Designing a minibinder against an Actinomycetes NUDIX domain

A surface of exposed β-strands poses an awkward chemical problem. Its greasy side chains need covering, but its backbone groups and charged residues give up water only at a cost, so a binder has to supply both nonpolar bulk and polar partners. The target here was a NUDIX domain-containing protein from an Actinomycetes bacterium, and the binder was an 86-residue miniprotein that faced it with a four-stranded sheet.

Target sequence: MPSYYRDQDAPLPNRPRNVGVCFIVEIDGGVLIDTREDDGSQAFTGGTLEEGESVHEALARELSEETGLEIGDMTLLGVFSDPSRLVAYRDGAVHRLLSLAFVVTPKPGTRPRASDESLELRIVSRAELRDLAFWPAHRPIRDAYLAFDGDVFVA

Starting binder: RNFSRVIAFNVIKNPDGDFLAIVMRRNDGRYRLYVIKIDGDDVTYYEYEFPDNDLDDLIEFVDDNDDKELLILKEFLKSFKKKRYY

A model of the two together, with the target as the first chain:
């Protein structure tokens, strides 16, 4: 699934805005990065919020499904709602993406495992994170994380 | 790091728009409430910080406030008090 951020060649949205969650998982002195199965891009882990579920329950479920990890501690990095953040799906759907991004420390005693939607999970240093070619919708989230000082980012 | 910890959040569907409500607890014990209202293309962000360390005082503040975005959150906060979070 290609994504777009401030891209003049992006397709026009044709579906309602999606609300999703994004996990910046700090583990073993680094950050967990997903190589996406569908297009091979590098991204944080995450998923779409489902109606009727508390968001904390959804975050725990999505983290477990995608990585096998359990949430230990979690803080809000920011809300990313720029209308130029788009995801295009194979069926022709194009959604604007609002992301709630959280910095997460997993509970000890579990090891990350790739999901069906992931080719590979890697733990990367903050220095390496700066230089990765990210999935475009996650680039502003990566940049905010690297500048994060505890104040919530709204963009 | 002096991060606030997320202790509750939810999405509240409403005819006037969706509300994302996030309750955080600071290291000093104070509560912060972040509310994000999504109304089509419009996204509005609200932040509230409370001097009290008592969750009942937070709920009472929201219950006493005529502000529409806080009134919508009343049932969320009451439900949060009844549930356990991590």
């Amino acid at each position: 699934m290609p994504s777009y951020y401030r891209d003049q060649d992006a397709p026009l949205p044709n579906r309602p805005r999606n609300v999703g969650v994004c996990f910046i998982v700090e583990i073993d002195g680094g950050v967990l990065i997903d190589t996406r199965e569908d297009d091979g891009s590098q991204a944080f882990t995450g998923g779409t919020l489902e109606e009727g579920e508390s968001v904390h329950e959804a975050l725990a479920r999505e983290l477990s499904e995608e990585t096998g990890l359990e949430i230990g501690d979690m803080t809000l990095l920011g809300v990313f709602s720029d209308p130029s953040r788009l995801v295009a799906y194979r069926d022709g759907a194009v959604h604007r993406l609002l992301s709630l991004a959280f910095v997460v420390t997993p509970k000890p005693g579990t090891r990350p495992r790739a999901s069906d939607e992931s080719l590979e999970l890697r733990i990367v240093s903050r220095a390496e994170l700066r230089d990765l070619a990210f999935w475009p919708a996650h680039r502003p989230i990566r940049d905010a994380y690297l500048a994060f000082d505890g104040d919530v980012f709204v963009a | 790091r002096n991060f606030s910890r997320v202790i509750a959040f939810n999405v509240i569907k409403n005819p006037d728009g969706d509300f994302l409500a996030i309750v955080m607890r600071r290291n000093d014990g104070r509560y912060r409430l972040y509310v994000i209202k999504i109304d089509g293309d419009d996204v509005t962000y609200y932040e509230y910080e409370f001097p009290d360390n008592d969750l009942d005082d937070l709920i009472e503040f929201v219950d006493d406030n005529d502000d529409k975005e806080l009134l919508i959150l009343k049932e969320f906060l009451k439900s949060f008090k009844k549930k356990r979070y991590y």

All structures and outcomes below were computed, and none was measured in an experiment. Each step was made on the working design, meaning the best one so far, and compared with it. Substitutions are always in the binder, and target residues are labelled as such.

Step 1. V6->T + F9->Y + L20->G + Y85->F. On the binder's first strand, V6 paired backbones with target M74 and lay against target M74, T75, L76 and F102. F9 made a backbone hydrogen bond with target V55 and touched its side chain, along with target L59 and F102. L20, on the second strand, covered target V19 and L100, while the helical Y85 had no lasting contact. The variant was far inferior by the score, and the starting design stayed. No reliable placement emerged, so there were no new contacts to read. Adding hydroxyls to a greasy patch while removing a leucine side chain may have been costly, but the effects could not be separated.

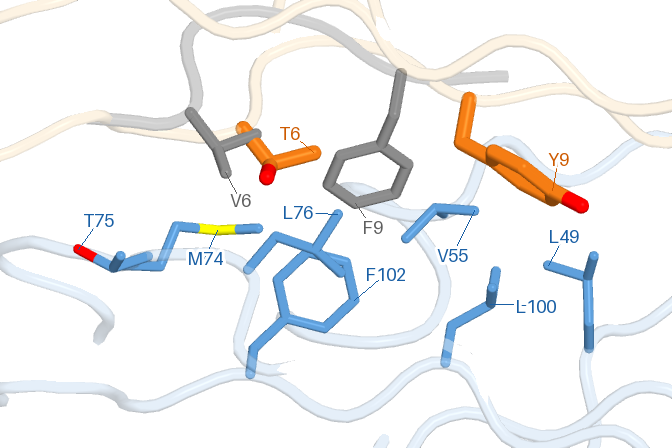
F9->Y and V6->T near target V55, M74, L76 and F102, with old side chains in gray, new ones in orange and target residues in blue. In every panel, a dashed line is a polar contact in that particular model; the description keeps to bonds found in a majority of the models.

Step 2. F9->W + I36->L + V43->E + Y85->H. F9 sat against target V55, L59 and F102, and I36 on the third strand met target V79. V43 on the fourth strand touched target S81 and L98, and Y85 was away from the interface. This set was expected to hurt badly and was dropped. The model could not settle on a complex. Tryptophan may have been too large for its site, or glutamate too polar to sit beside target L98.

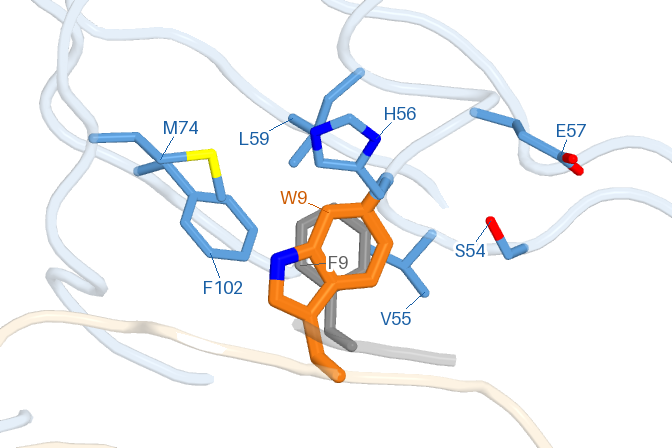
F9->W with target V55, H56, L59, M74 and F102.

Step 3. Y34->R + D42->S + F50->Y. Only Y34, on the third strand, had a consistent partner, target V152. D42 and F50 belonged to the fourth strand. The modelled interaction got much weaker, with no trustworthy pose, and the substitutions were discarded. Trading an aromatic ring for a charge beside a valine was the obvious suspect, although the other changes could have disturbed the binder's own sheet.

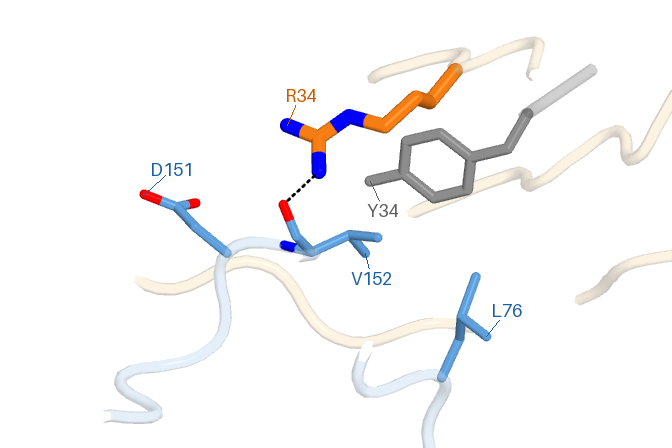
Y34->R with target L76, D151 and V152.

Step 4. F9->Y + M24->L + I36->L + D41->M. Besides F9 at target V55, L59 and F102, this involved M24 against target L76, I36 against target V79, and the loop residue D41, which formed a salt bridge with target R96. The result was predicted to bind far more weakly, so the start remained the working design. Its position on the target was uncertain. Methionine could not have kept the salt bridge, and even conservative swaps to leucine change a side chain's shape, so several explanations were open.

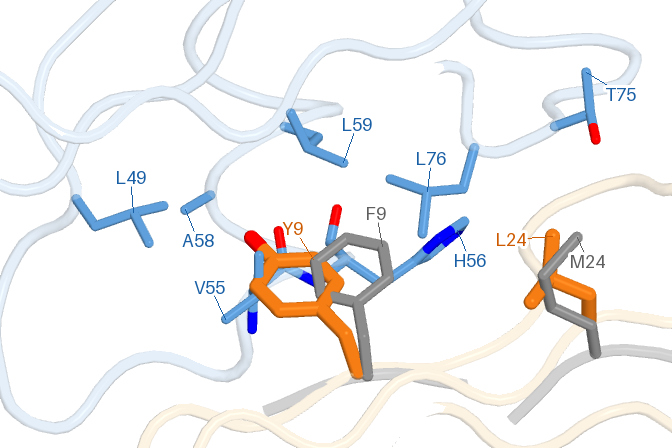
F9->Y and M24->L, laid onto the earlier design's pose, with target V55, L59, T75 and L76.

Step 5. R5->I + F9->K + L20->K + D41->E. R5 only grazed target D73 and M74. F9 and L20 covered the nonpolar patches around target V55 and L100, respectively, and D41 paired with target R96. By the score this variant was far inferior, and it was set aside without a dependable pose. Lysine is expensive to bury without an acidic partner, which probably counted against it at positions 9 and 20.

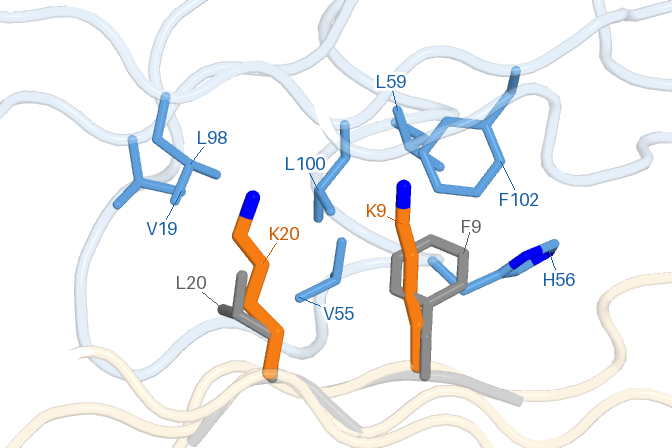
F9->K and L20->K, laid onto the earlier design's pose, with target V19, V55, L59, L100 and F102.

Step 6. F9->A. The phenylalanine reached target V55, L59 and F102, and its backbone bonded to target V55. The substitution was expected to help, and it became part of the working design. A9 kept only the packing against target V55, so the contacts did not explain the gain. Perhaps the ring had crowded the strand against the target. That would fit the earlier variants with tyrosine, tryptophan or lysine here, though each of those carried other changes.

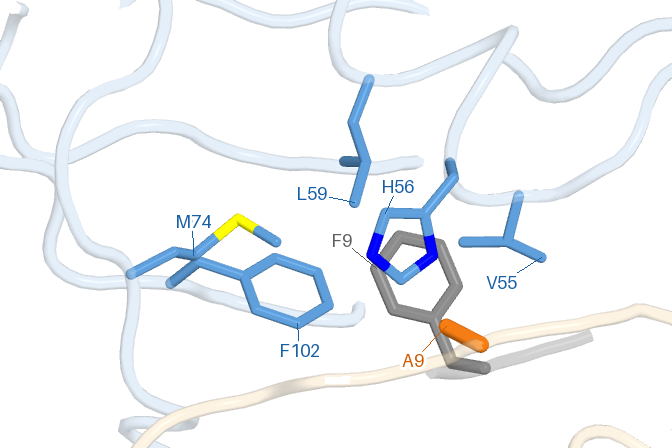
F9->A with target V55, H56, L59 and F102.

Step 7. R5->W + L20->I + I38->F. R5 brushed target D73 and M74, L20 rested on target L100, and I38 on the third strand rested on target L98. The modelled interaction got weaker, and the A9 design was retained. No convincing complex was found. Either new aromatic ring might have been hard to accommodate, but this step could not distinguish among its substitutions.

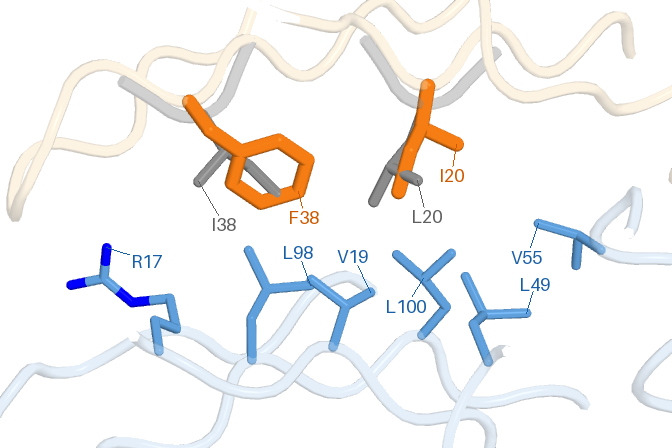
L20->I and I38->F with target R17, V19, L98 and L100.

Step 8. G40->D + D42->S + S79->E. G40, in the loop between the third and fourth strands, was marginally in touch with target R17. Neither D42 nor the helical S79 had a regular partner. This design was predicted to bind more tightly, and all three substitutions were carried forward. D40 made a backbone hydrogen bond to target R96, S42 just reached target R17, and E79 stayed clear. Binder Y45 gained packing with target V79 and a hydrogen bond to target S81. Meanwhile binder D41 lost its links to target R17 and R96, and binder F3 lost target T75. The loop may have settled differently and let the sheet sit better, though no one substitution could be credited.

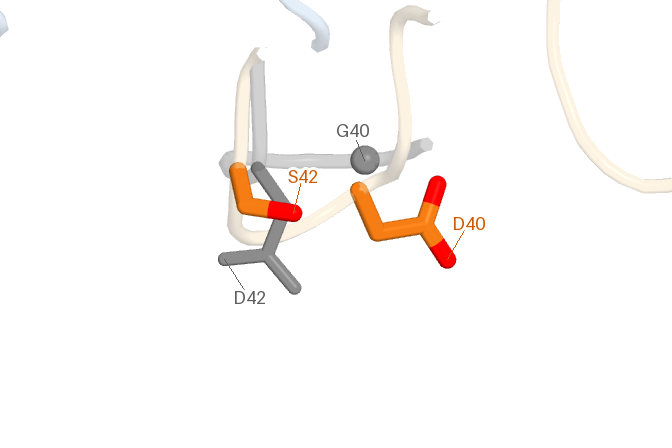
G40->D and D42->S, with no target residue close enough to be drawn.

Step 9. R5->P + V6->A + I38->R. R5 now formed a salt bridge with target D73. V6 held its backbone pairing with target M74 and its contacts with target T75, L76 and F102, and I38 touched target L98. These changes were expected to hurt a great deal and were not kept. The pose became unreliable. Proline could have distorted the strand next to the backbone pairing, alanine offered less nonpolar surface, and arginine brought a charge to a leucine contact.

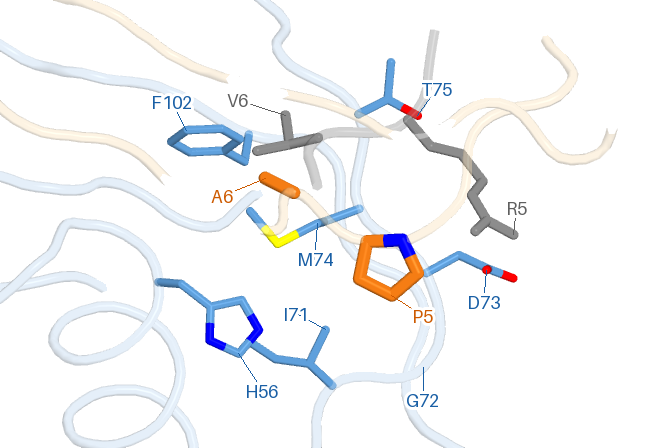
V6->A and R5->P with target D73, M74, T75 and F102.

Step 10. Y45->A. On the fourth strand, this tyrosine lay across target V79 and V154 and hydrogen-bonded to target S81. With alanine the modelled interaction got much weaker, so Y45 stayed. A45 retained only target V154, and a new contact between binder N10 and target S54 did not compensate. This isolated substitution showed that the side chain mattered to the prediction, probably because it covered the valines while offering a hydroxyl to the serine.

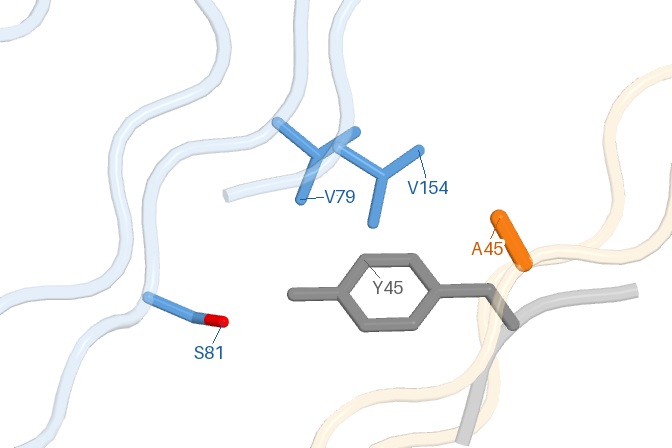
Y45->A with target V79, S81 and V154.

Step 11. L20->I. The leucine was in contact with target V19 and L100. The isoleucine variant was superior by the score and became the working design. I20 touched the same residues, so the contacts offered no explanation. A β-branched side chain generally suits a strand and may have fitted the patch more snugly. The result also suggested that the loss in step 7 had come from the accompanying substitutions.

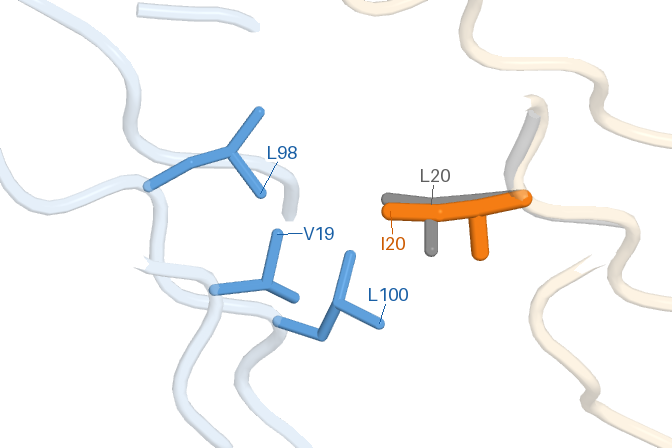
L20->I with target V19, L98 and L100.

Step 12. S4->N + V11->I + Y34->R + Y45->A. S4, in the N-terminal loop, made a backbone hydrogen bond to target T75, and V11 on the first strand skimmed target L49. Y34 covered target L76 and V152, and Y45 covered target V79 and V154. Predicted binding was far weaker, and the working design was unchanged. The model gave no credible arrangement. Y45->A had been damaging alone in step 10 and might have been enough, while Y34->R again appeared only in company.

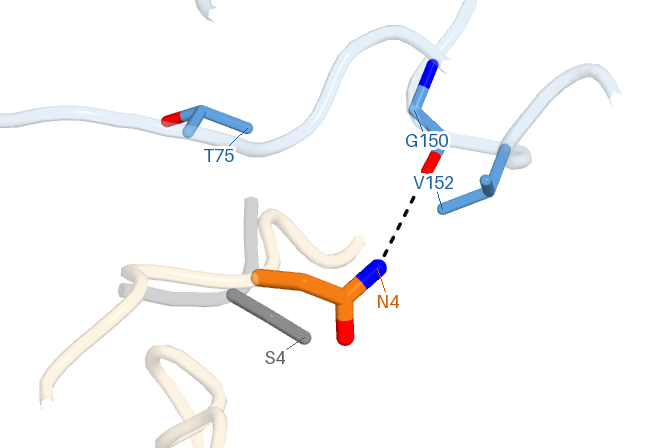
S4->N with target T75, G150 and V152.

Step 13. R5->Q + I22->E + R32->A. R5 lay against target D73 and formed a salt bridge with it. I22 on the second strand touched target L76, and R32 on the third had no persistent contact. The variant was far inferior by the score and was abandoned, with its binding mode unresolved. A carboxylate facing target L76 seemed the likeliest problem, and losing the salt bridge may have added to it.

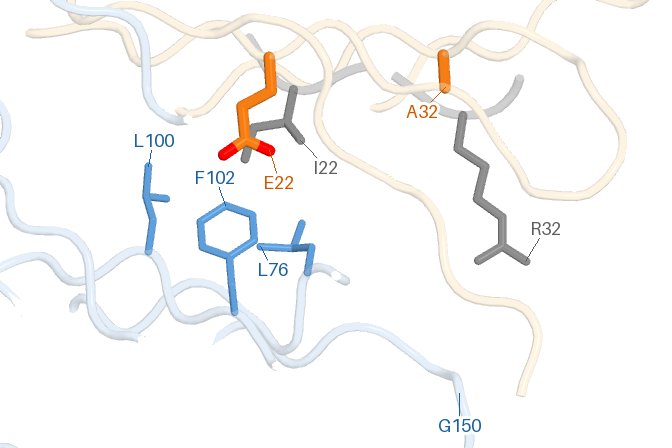
I22->E and R32->A with target L76, L100, F102 and G150.

Step 14. F3->Y + S4->D + D18->Y + I38->V. In the N-terminal loop, F3 touched target T75, F148, D149 and G150, and S4 made its backbone bond to target T75. D18 on the second strand had no steady partner, and I38 met target L98. This design was predicted to bind much more tightly, and the whole set was adopted. Y18 hydrogen-bonded to target N18 and leaned on target N18 and V19, while V38 reached target V19 as well as L98. Y3 kept the old contacts except target D149, and D4 preserved the backbone bond. Binder V6 gained a backbone hydrogen bond to target H56, and binder V11 settled against target V19 and L49, although binder K13 lost a salt bridge with target E51. Fuller burial of target V19 was a plausible reason for the gain, but none of these substitutions was tested alone.

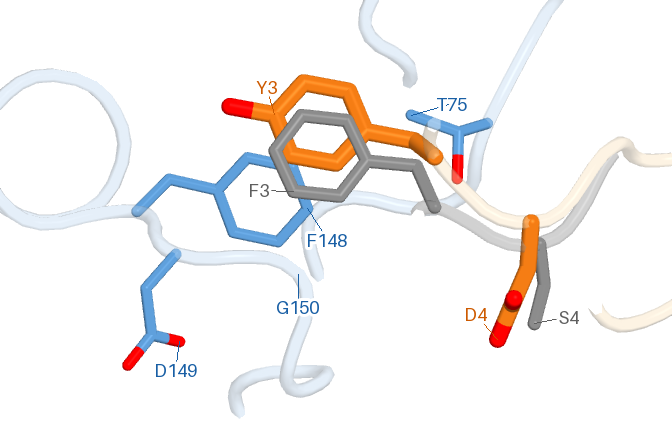
F3->Y and S4->D with target T75, F148, D149 and G150.

Step 15. V6->M. The valine made backbone hydrogen bonds with target H56 and M74 and nestled among target M74, T75, L76 and F102. Methionine was expected to hurt, and V6 was retained. M6 still paired with target M74 and touched target H56, M74 and F102, but it lost target T75, L76 and the hydrogen bond to H56. Binder A9 lost its backbone bond with target V55, binder V11 lost target V19, and binder Y3 shifted from target G150 to E26 and V103. The longer side chain appeared to have nudged the first strand out of place.

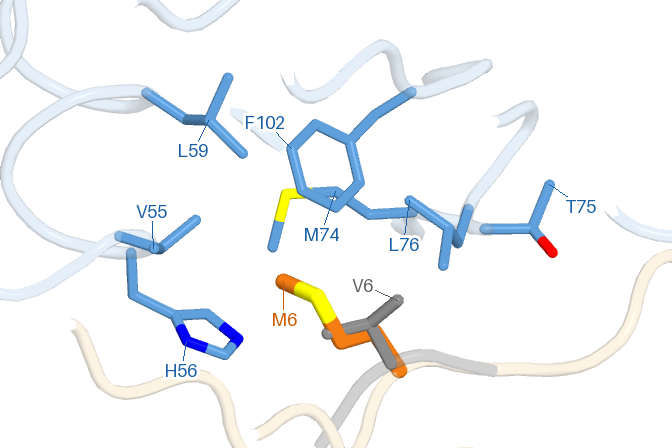
V6->M with target H56, M74, T75, L76 and F102.

The best design overall came from step 14. It carried F3->Y + S4->D + F9->A + D18->Y + L20->I + I38->V + G40->D + D42->S + S79->E, was far superior to the start by the score, and had a confidently predicted interface.

Final binder: RNYDRVIAANVIKNPDGYFIAIVMRRNDGRYRLYVIKVDDDSVTYYEYEFPDNDLDDLIEFVDDNDDKELLILKEFLKEFKKKRYY

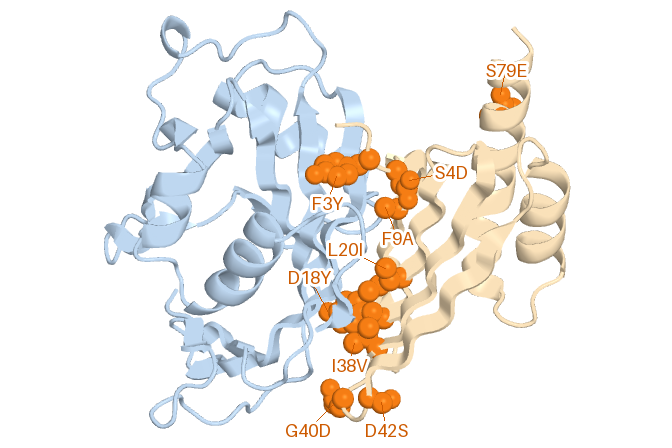
The whole final complex, with the target in pale blue, the binder in pale orange and the side chains that differ from the start as orange spheres.

The predictions favored a binder whose first strand made backbone hydrogen bonds with target M74, H56 and V55 and carried compact side chains. Valine was preferred to methionine at binder position 6, and alanine to phenylalanine at position 9. Across the sheet, they favored nonpolar cover: binder V11, I20 and V38 around target V19, I22, M24 and Y34 over target L76, I36 on target V79, and V43 on target L98.

Toward the edges, the favored design used residues that could both pack and make polar contacts. Binder Y45 at target V79, S81 and V154 had the most direct support. Binder Y18 at target N18, Y3 at target F148, and D40, which in the final model formed a salt bridge with target R96, all arrived in groups and were less certain.

The clearest things to avoid, by these predictions, were trimming Y45 to alanine and putting the bulkier methionine or phenylalanine at positions 6 and 9, respectively. Charges at binder positions 9, 20, 22, 34, 38 and 43, which faced nonpolar target residues, also looked unfavorable, although that evidence came only from combined substitutions.